Student: The target is a DUF192 domain-containing protein from Candidatus Hadarchaeia, possibly just one domain of it.

Its sequence is: MGPRFPGKWKLIDSTTGTVIARRVGLADGFGSRFRGLMLRKRFPRGEALFFDFKKPGRNSVHMFFVRFPIDLLYLDSSFRVVEVRSYLRPWQLHRSRVVSRYLVELPAGTVSRLGVGLGHKIRLEKRF

The starting design is a 64-residue minibinder: MTEREKFIREARESLERLFDDPEFLREFDEMAREDRESGSASVLSVESLRRQLAILREAERAEQ

This is the structural model for those sequences.
Amino acid sequence: MGPRFPGKWKLIDSTTGTVIARRVGLADGFGSRFRGLMLRKRFPRGEALFFDFKKPGRNSVHMFFVRFPIDLLYLDSSFRVVEVRSYLRPWQLHRSRVVSRYLVELPAGTVSRLGVGLGHKIRLEKRF
Amino acid sequence: MTEREKFIREARESLERLFDDPEFLREFDEMAREDRESGSASVLSVESLRRQLAILREAERAEQ
Repeated sequence: MGPRFPGKWKLIDSTTGTVIARRVGLADGFGSRFRGLMLRKRFPRGEALFFDFKKPGRNSVHMFFVRFPIDLLYLDSSFRVVEVRSYLRPWQLHRSRVVSRYLVELPAGTVSRLGVGLGHKIRLEKRF
Repeated sequence: MTEREKFIREARESLERLFDDPEFLREFDEMAREDRESGSASVLSVESLRRQLAILREAERAEQ
């Protein structure tokens, strides 16, 4: 069972003012990343998974047992987008090319639709 | 065929295709090694995928 989406957080592109997701699941470990989307049937627009790995490093993503494509944002310790991967498909691999501390997983197409790009500042905001 | 049976079959077929792809296995093994060297607590490896394939094969047989 993956992270819950309690609805207490939204994810914002501070550079453009755009709300990226209104339901954000928070996770802080590799096990949560692996289980977050596993076996789910869908990943609806407006949802995101946000991963805090606690330490900067190169992060790996695999799509084993994930049933749909996703977009990835890799963030540095200051919440800036340092790498983007669009349309990572089921059963594919991706490893960040640069050092990152946070990872955001989004429904495929979100990055293009909302214009989230390299260098943008991301913010988690509490919704209540 | 149930939704679960379809998923099990598709996952088994997908893993078998990956194990038939030597370039994928090489890339994945390198990725897994780098994760272990970085101190990752999660253990993902060619061996763990092989175990998952065996589990899926057994589950598929039990559904027949």

What does the site look like?

Tutor: The structures and outcomes here are all model predictions, so experiments might show different effects on binding. The site spans strands and loops, with hydrophobic target residues F64, F65, W91 and L93 alongside polar S60, H62 and R95. The binder meets them with three helices and a loop joining the second to the third.

Student: What does A11→S + S40→K + S42→M do to the binder? A11 in helix 1 lies against target F65 and W91. In the loop, S42 contacts target F30 and S40 grazes it.

Tutor: The modelled interface improves, and this variant becomes the working design. S11 keeps the same partners, M42 has no stable contact, and K40 hydrogen-bonds to target N59 and rests against it. Lysine's reach may help, though no swap is isolated.

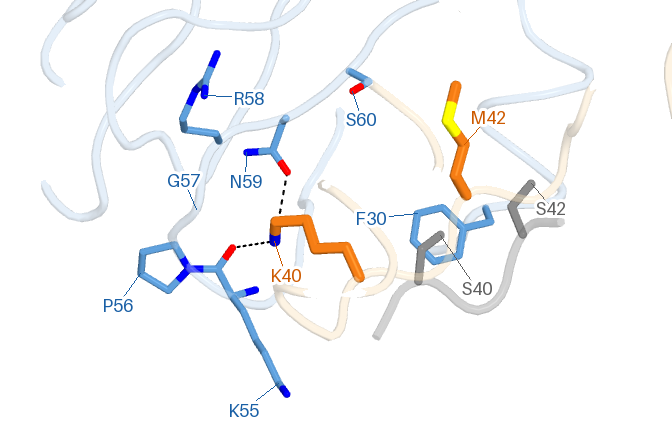
S40→K + S42→M near target F30 and N59, with old side chains gray, new ones orange and target residues blue. Each close-up shows one of several predicted models, with close polar atoms joined by dashes; the text counts only contacts that most of the models share.

Student: And A41→S + L44→P + E63→M? Loop residue A41 touches target F30, L44 covers target F34, H62 and F64, and E63 in helix 3 has no regular partner.

Tutor: Computed binding goes down sharply from the working design, so the swaps are dropped. The binder cannot be placed reliably, leaving no contacts to explain the loss.

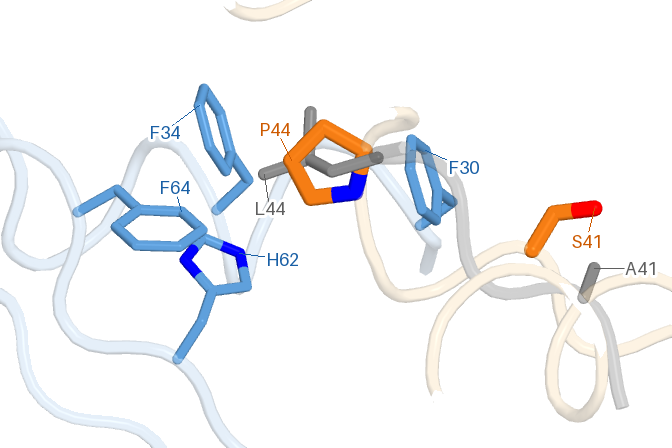
A41→S + L44→P with target F30, F34, H62 and F64.

Student: What about R9→E + F28→L + V43→I? F28 in helix 2 meets target F64 and L93, while R9 in helix 1 and V43 in the loop lack lasting contacts.

Tutor: This variant is expected to be a weaker binder and is set aside. Its placement is uncertain, but leucine may cover that hydrophobic patch less fully than an aromatic ring.

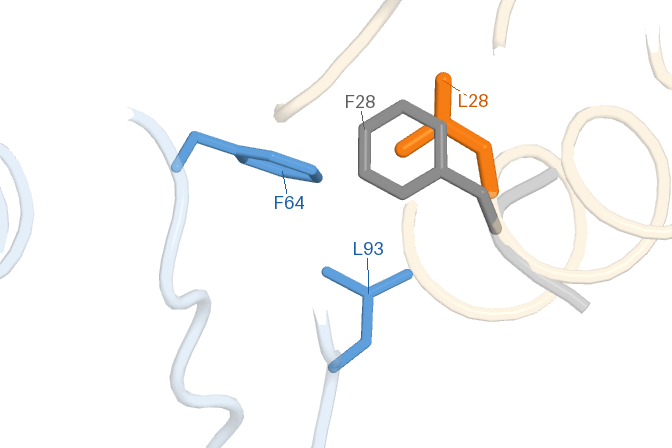
F28→L beside target F64 and L93.

Student: How does S11→M + D35→E fare? S11 touches target F65 and W91. D35 in helix 2 hydrogen-bonds to target S60 and forms a salt bridge with target R95.

Tutor: It is predicted to be strongly deleterious, with no dependable pose. Methionine may crowd the rings, or glutamate's extra carbon may misalign the polar contacts.

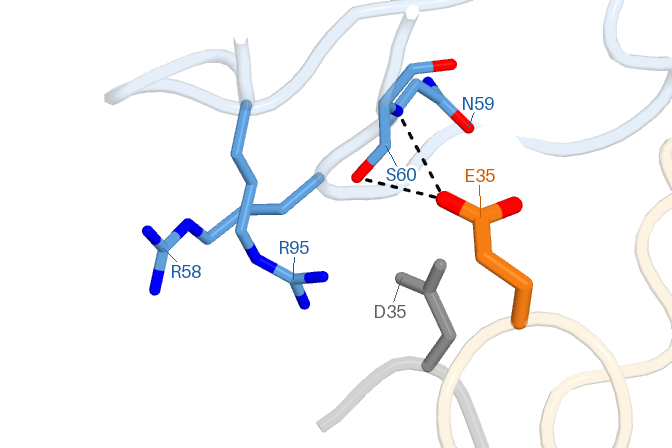
D35→E near target S60 and R95.

Student: And S11→A + M31→R + A41→G? M31 in helix 2 rests on target S60, L93 and R95, S11 on target F65 and W91, and A41 on target F30.

Tutor: The modelled interface deteriorates badly, and no clear arrangement emerges. One plausible cause is that arginine replaces hydrophobic packing with a positive charge near target R95.

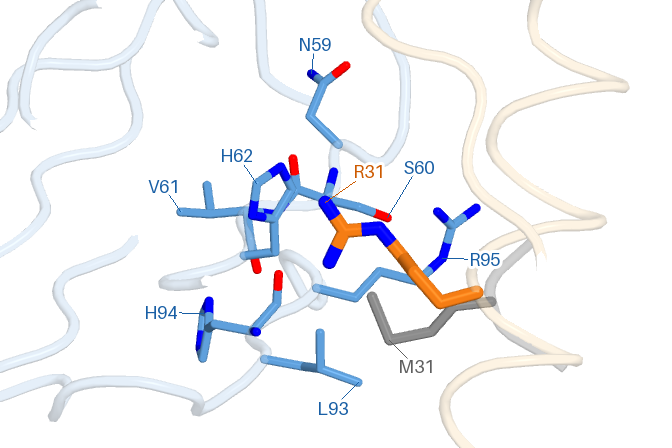
M31→R, overlaid on the earlier pose, near target S60, L93 and R95.

Student: What happens with L18→V + D35→H + Q52→Y? L18 in helix 1 contacts target F64 and W91, D35 pairs with target S60 and R95, and Q52 in helix 3 brushes target F65.

Tutor: The combination is predicted to diminish binding. Without a trustworthy pose the cause stays open, though valine suits helices poorly and histidine lacks the salt bridge's negative charge.

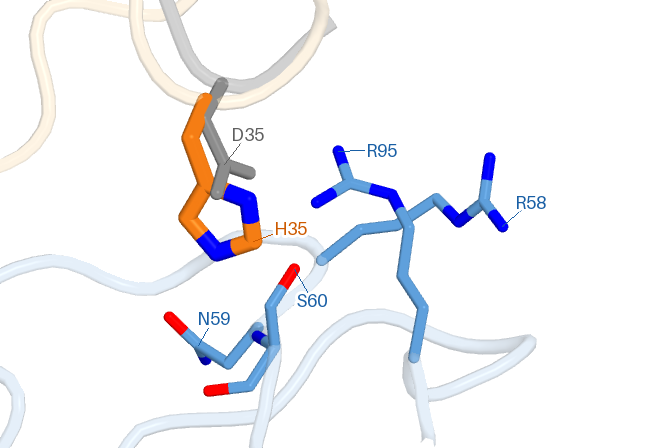
D35→H, superimposed on the earlier pose, beside target S60 and R95.

Student: What about L44→P + L49→A? L44 lies on target F34, H62 and F64, and L49 in helix 3 also meets target F64.

Tutor: Computed binding goes far down, and the binder's position is unresolved. Shrinking both leucines probably leaves target F64 poorly covered.

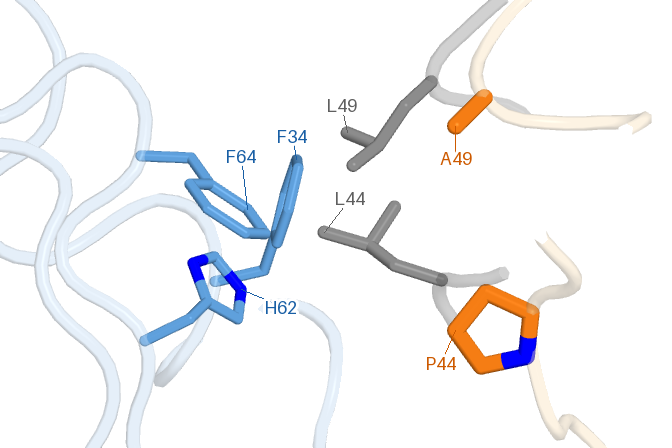
L44→P + L49→A, laid onto the earlier pose, with target F34, H62 and F64.

Student: How about S11→A + D35→E + M42→P? S11 meets target F65 and W91, D35 bonds to target S60 and R95, and M42 has no fixed partner.

Tutor: This is expected to be a much weaker binder, and no reliable pose shows why. Both variants with glutamate at 35 lose, but so do both with alanine at 11, so neither swap can be singled out.

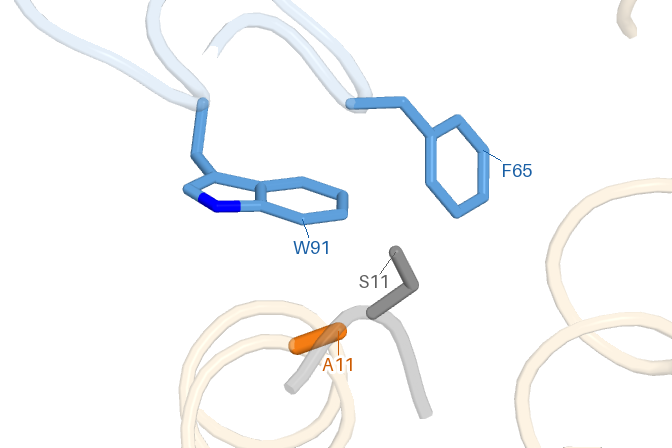
S11→A beside target F65 and W91.

Student: And L44→P + R57→E? L44 covers target F34, H62 and F64, while R57 in helix 3 has no consistent partner.

Tutor: This pair is predicted to boost binding and joins the working design. P44 keeps leucine's partners, while E57 stays free. K40 gains a backbone hydrogen bond to target R33 and contact with target F53, and M42 reaches target F51. The salt bridge from E3 to target R67 and the hydrogen bond from D35 to target S60 disappear. Proline restricts the backbone and may settle the loop, although the charge reversal could contribute. The earlier losses with P44 thus seem to depend on the accompanying swaps.

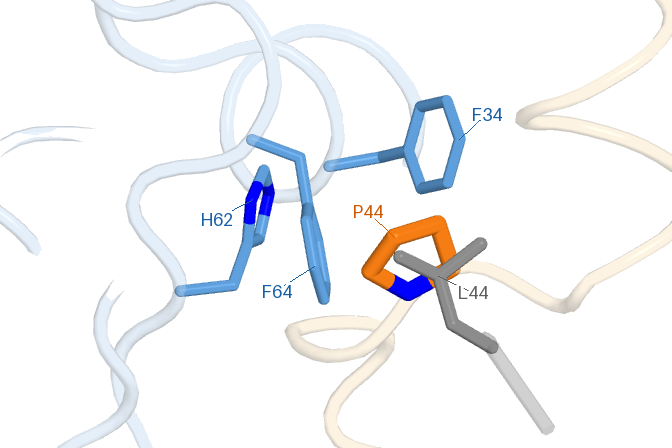
L44→P with target F34, H62 and F64.

Student: What does L18→N + V43→I do? L18 now rests on target W91, and V43 skims target S60.

Tutor: Computed binding goes up, and both swaps are carried forward. N18 hydrogen-bonds to the backbone of target W91, and I43 sits against target S60. Binder F19 gains contact with target F64, while S11 loses target W91. The amide's hydrogen bond or isoleucine's added bulk could be responsible.

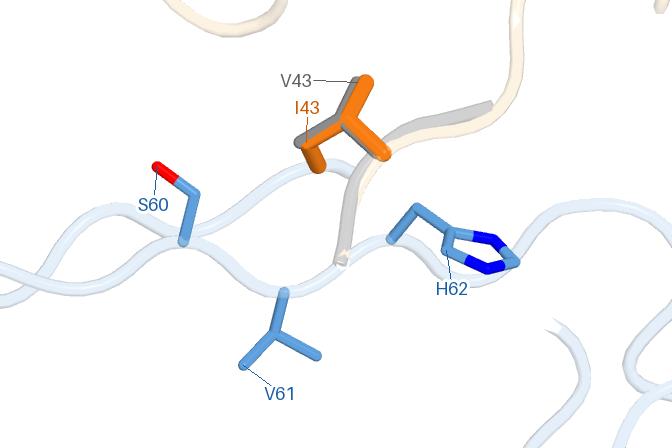
V43→I near target S60, V61 and H62.

Student: And F7→W + L15→N + I43→V? In helix 1, F7 contacts target L39, F65 and R67, and L15 contacts target W91. I43 touches target S60.

Tutor: The modelled interface deteriorates severely, with no settled placement. Tryptophan may be too large there, while the other swaps remove hydrophobic surface.

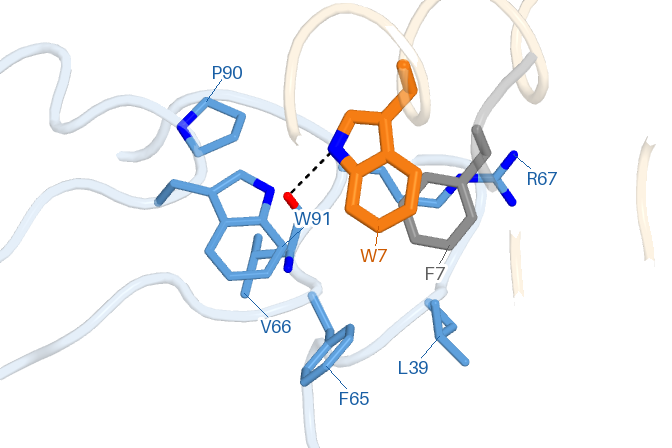
F7→W among target L39, F65, R67 and W91.

Student: What about N18→D + E27→S? N18 bonds to the backbone of target W91, and E27 in helix 2 leans on target L93.

Tutor: The pair is predicted to be highly deleterious. The pose is uncertain, but aspartate's side chain cannot donate a hydrogen bond as asparagine's can, and serine may fall short of target L93.

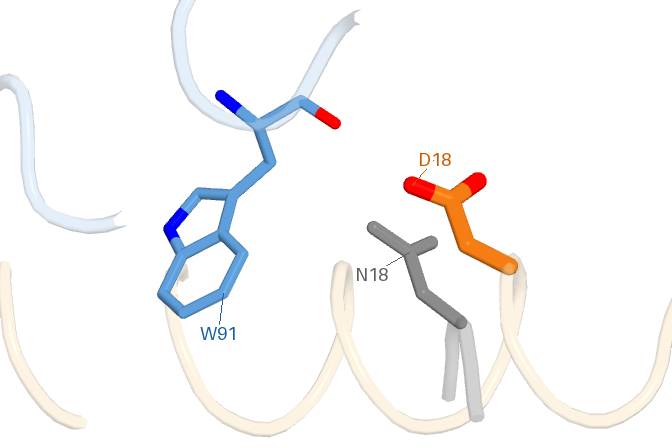
N18→D beside target W91.

Student: How does M31→A + S48→Y + L53→W fare? M31 meets target S60, L93 and R95. In helix 3, S48 grazes target F34 and L53 contacts target F65.

Tutor: Computed binding goes down steeply, and no credible arrangement appears. Alanine may leave a gap, and the large new rings may crowd the target.

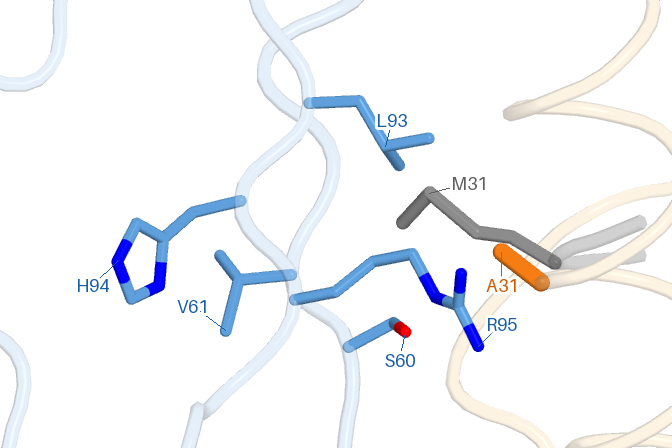
M31→A near target S60, L93 and R95.

Student: And M31→L + P44→T + S48→L? M31 and S48 have those same partners, and P44 lies on target F34, H62 and F64.

Tutor: This variant is expected to be a far weaker binder. The pose shifts: L31 meets target S60 and H62, T44 only brushes target F34 and H62, and L48 has no stable partner. E34 gains a hydrogen bond to target S60, but F19 loses target F64, F28 loses target L93, and K40 loses its backbone bond to target R33. Branching at 31 or a looser loop may unseat the binder.

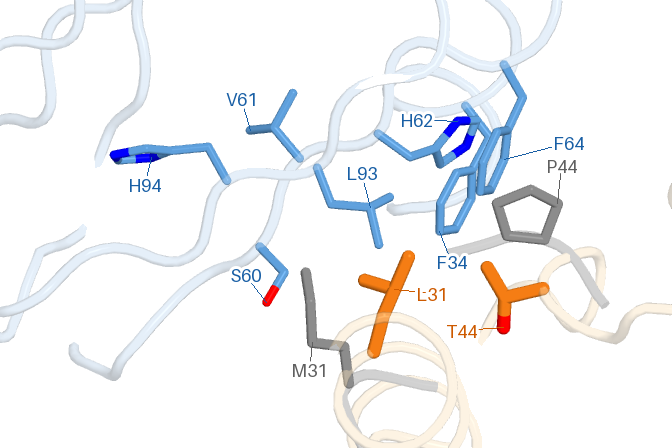
M31→L + P44→T with target F34, S60, H62, F64 and L93.

Student: What happens with S11→F + L15→V + L53→Y? S11 and L53 touch target F65, and L15 touches target W91.

Tutor: Together they are predicted to diminish binding greatly. No dependable pose results, but the added rings may compete for room around target F65, and valine may not reach target W91.

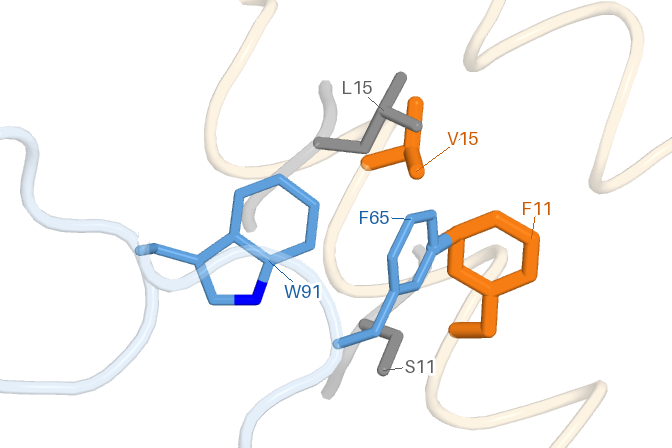
S11→F + L15→V beside target F65 and W91.

Student: And N18→L + K40→T + P44→F? N18 bonds to target W91, and P44 covers target F34, H62 and F64. K40 rests on target F53 and N59 and hydrogen-bonds to target R33, N59 and the backbone of target K55.

Tutor: The modelled interface deteriorates markedly. L18 lies on target W91, T40 merely grazes target R33 and K55, and F44 keeps target F34 and H62 but misses F64. Binder A41 also loses its backbone hydrogen bond with target F34. Disruption of the loop's bonding network probably outweighs new contacts elsewhere, such as S14's hydrogen bond to target W91.

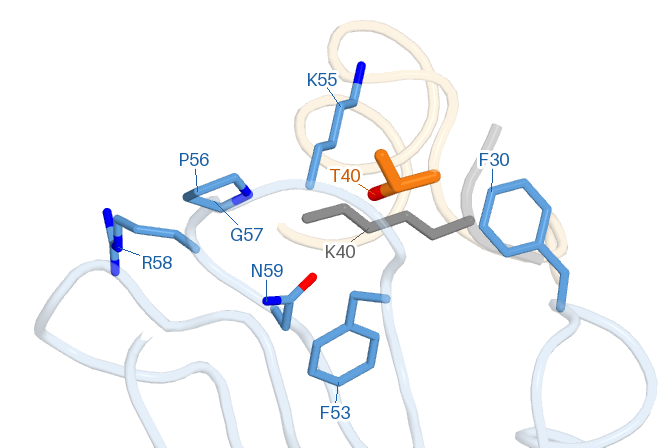
K40→T near target F53, K55 and N59.

Student: What about F19→M + L53→P + L56→F? F19 in helix 1 contacts target F64. In helix 3, L53 meets target F65, and L56 meets target L39 and F65.

Tutor: The variant is predicted to be severely deleterious and cannot be positioned with confidence. Proline may break helix 3, though either other swap could also spoil the packing.

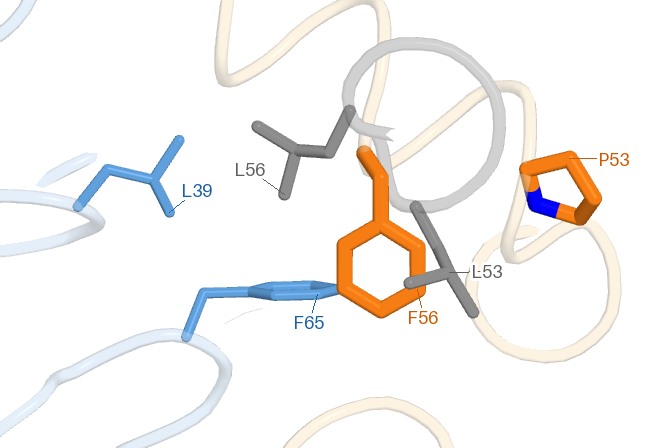
L53→P + L56→F with target L39 and F65.

Student: And A41→G + L49→F + E63→R? A41 touches target F30 and shares a backbone hydrogen bond with target F34. L49 meets target F64 and F65, and E63 has no regular partner.

Tutor: This is predicted to be beneficial and becomes the working design. G41 keeps the backbone bond, F49 adds target H62 to leucine's partners, and R63 stays free. L15 gains target F64 and F65, and S11 regains target W91, while N18 loses its hydrogen bond, F28 loses target F64 and P44 loses target H62. The larger ring plausibly fills this aromatic patch better, though its effect is not isolated.

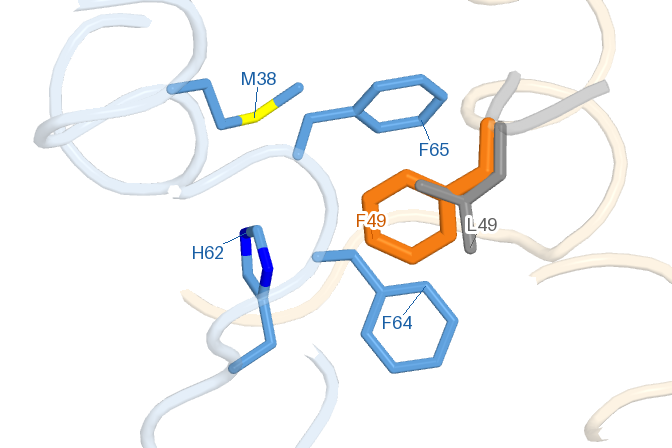
L49→F among target M38, H62, F64 and F65.

Student: How does F7→L + F19→L + F49→A fare? F7 contacts target L39, F65 and R67, F19 target F64, and F49 target H62, F64 and F65.

Tutor: Computed binding goes down heavily, with no reliable placement. Removing these rings probably strips much of the cover from target F64 and F65.

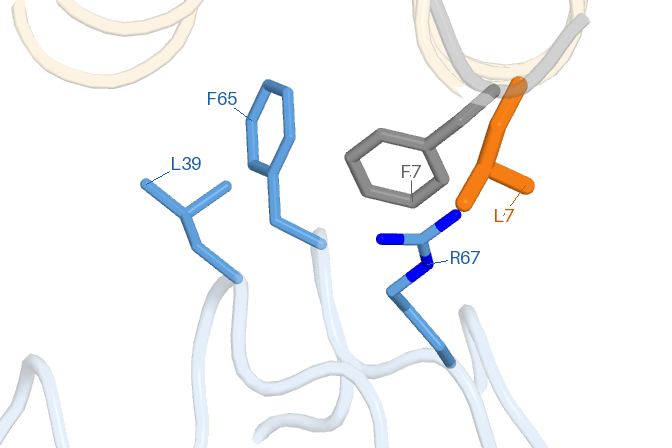
F7→L, overlaid on the earlier pose, near target L39, F65 and R67.

Student: Which design comes out best overall?

Tutor: The working design, carrying A11→S + L18→N + S40→K + A41→G + S42→M + V43→I + L44→P + L49→F + R57→E + E63→R. It is expected to be a far stronger binder than the start, and its interface is confidently modelled.

Its sequence is: MTEREKFIRESRESLERNFDDPEFLREFDEMAREDRESGKGMIPSVESFRRQLAILEEAERARQ

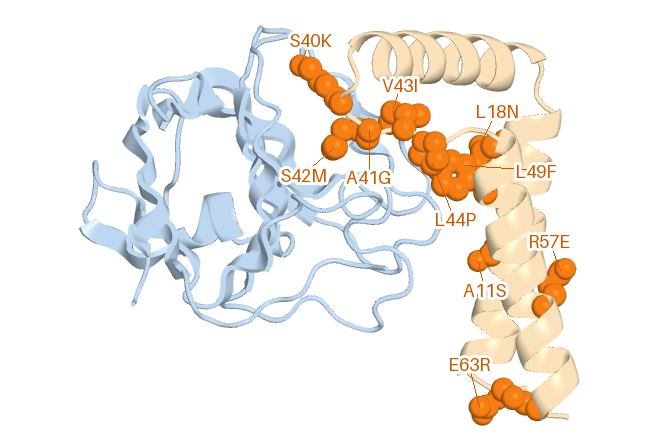
The final complex, with the target pale blue, the binder pale orange and side chains that differ from the start as orange spheres.

Student: What does this target want from a binder?

Tutor: The predictions favor broad hydrophobic cover of target F64, F65, W91 and L93, supplied by binder phenylalanines at 7, 19, 24, 28 and 49, leucines at 15 and 56, and methionine at 31. Position 11 stays small, and acidic E34 pairs with target R95.

In the loop, they favor a long lysine at 40 bonding to target K55 and N59, a backbone hydrogen bond from G41 to target F34, hydrophobic M42 and I43, and proline at 44.

Because the swaps come in groups, the cautions are inferences: avoid trimming the aromatic cover, adding bulk at 11, 48 or 53, replacing M31, shortening K40, placing a negative charge at 18, or putting proline inside helix 3.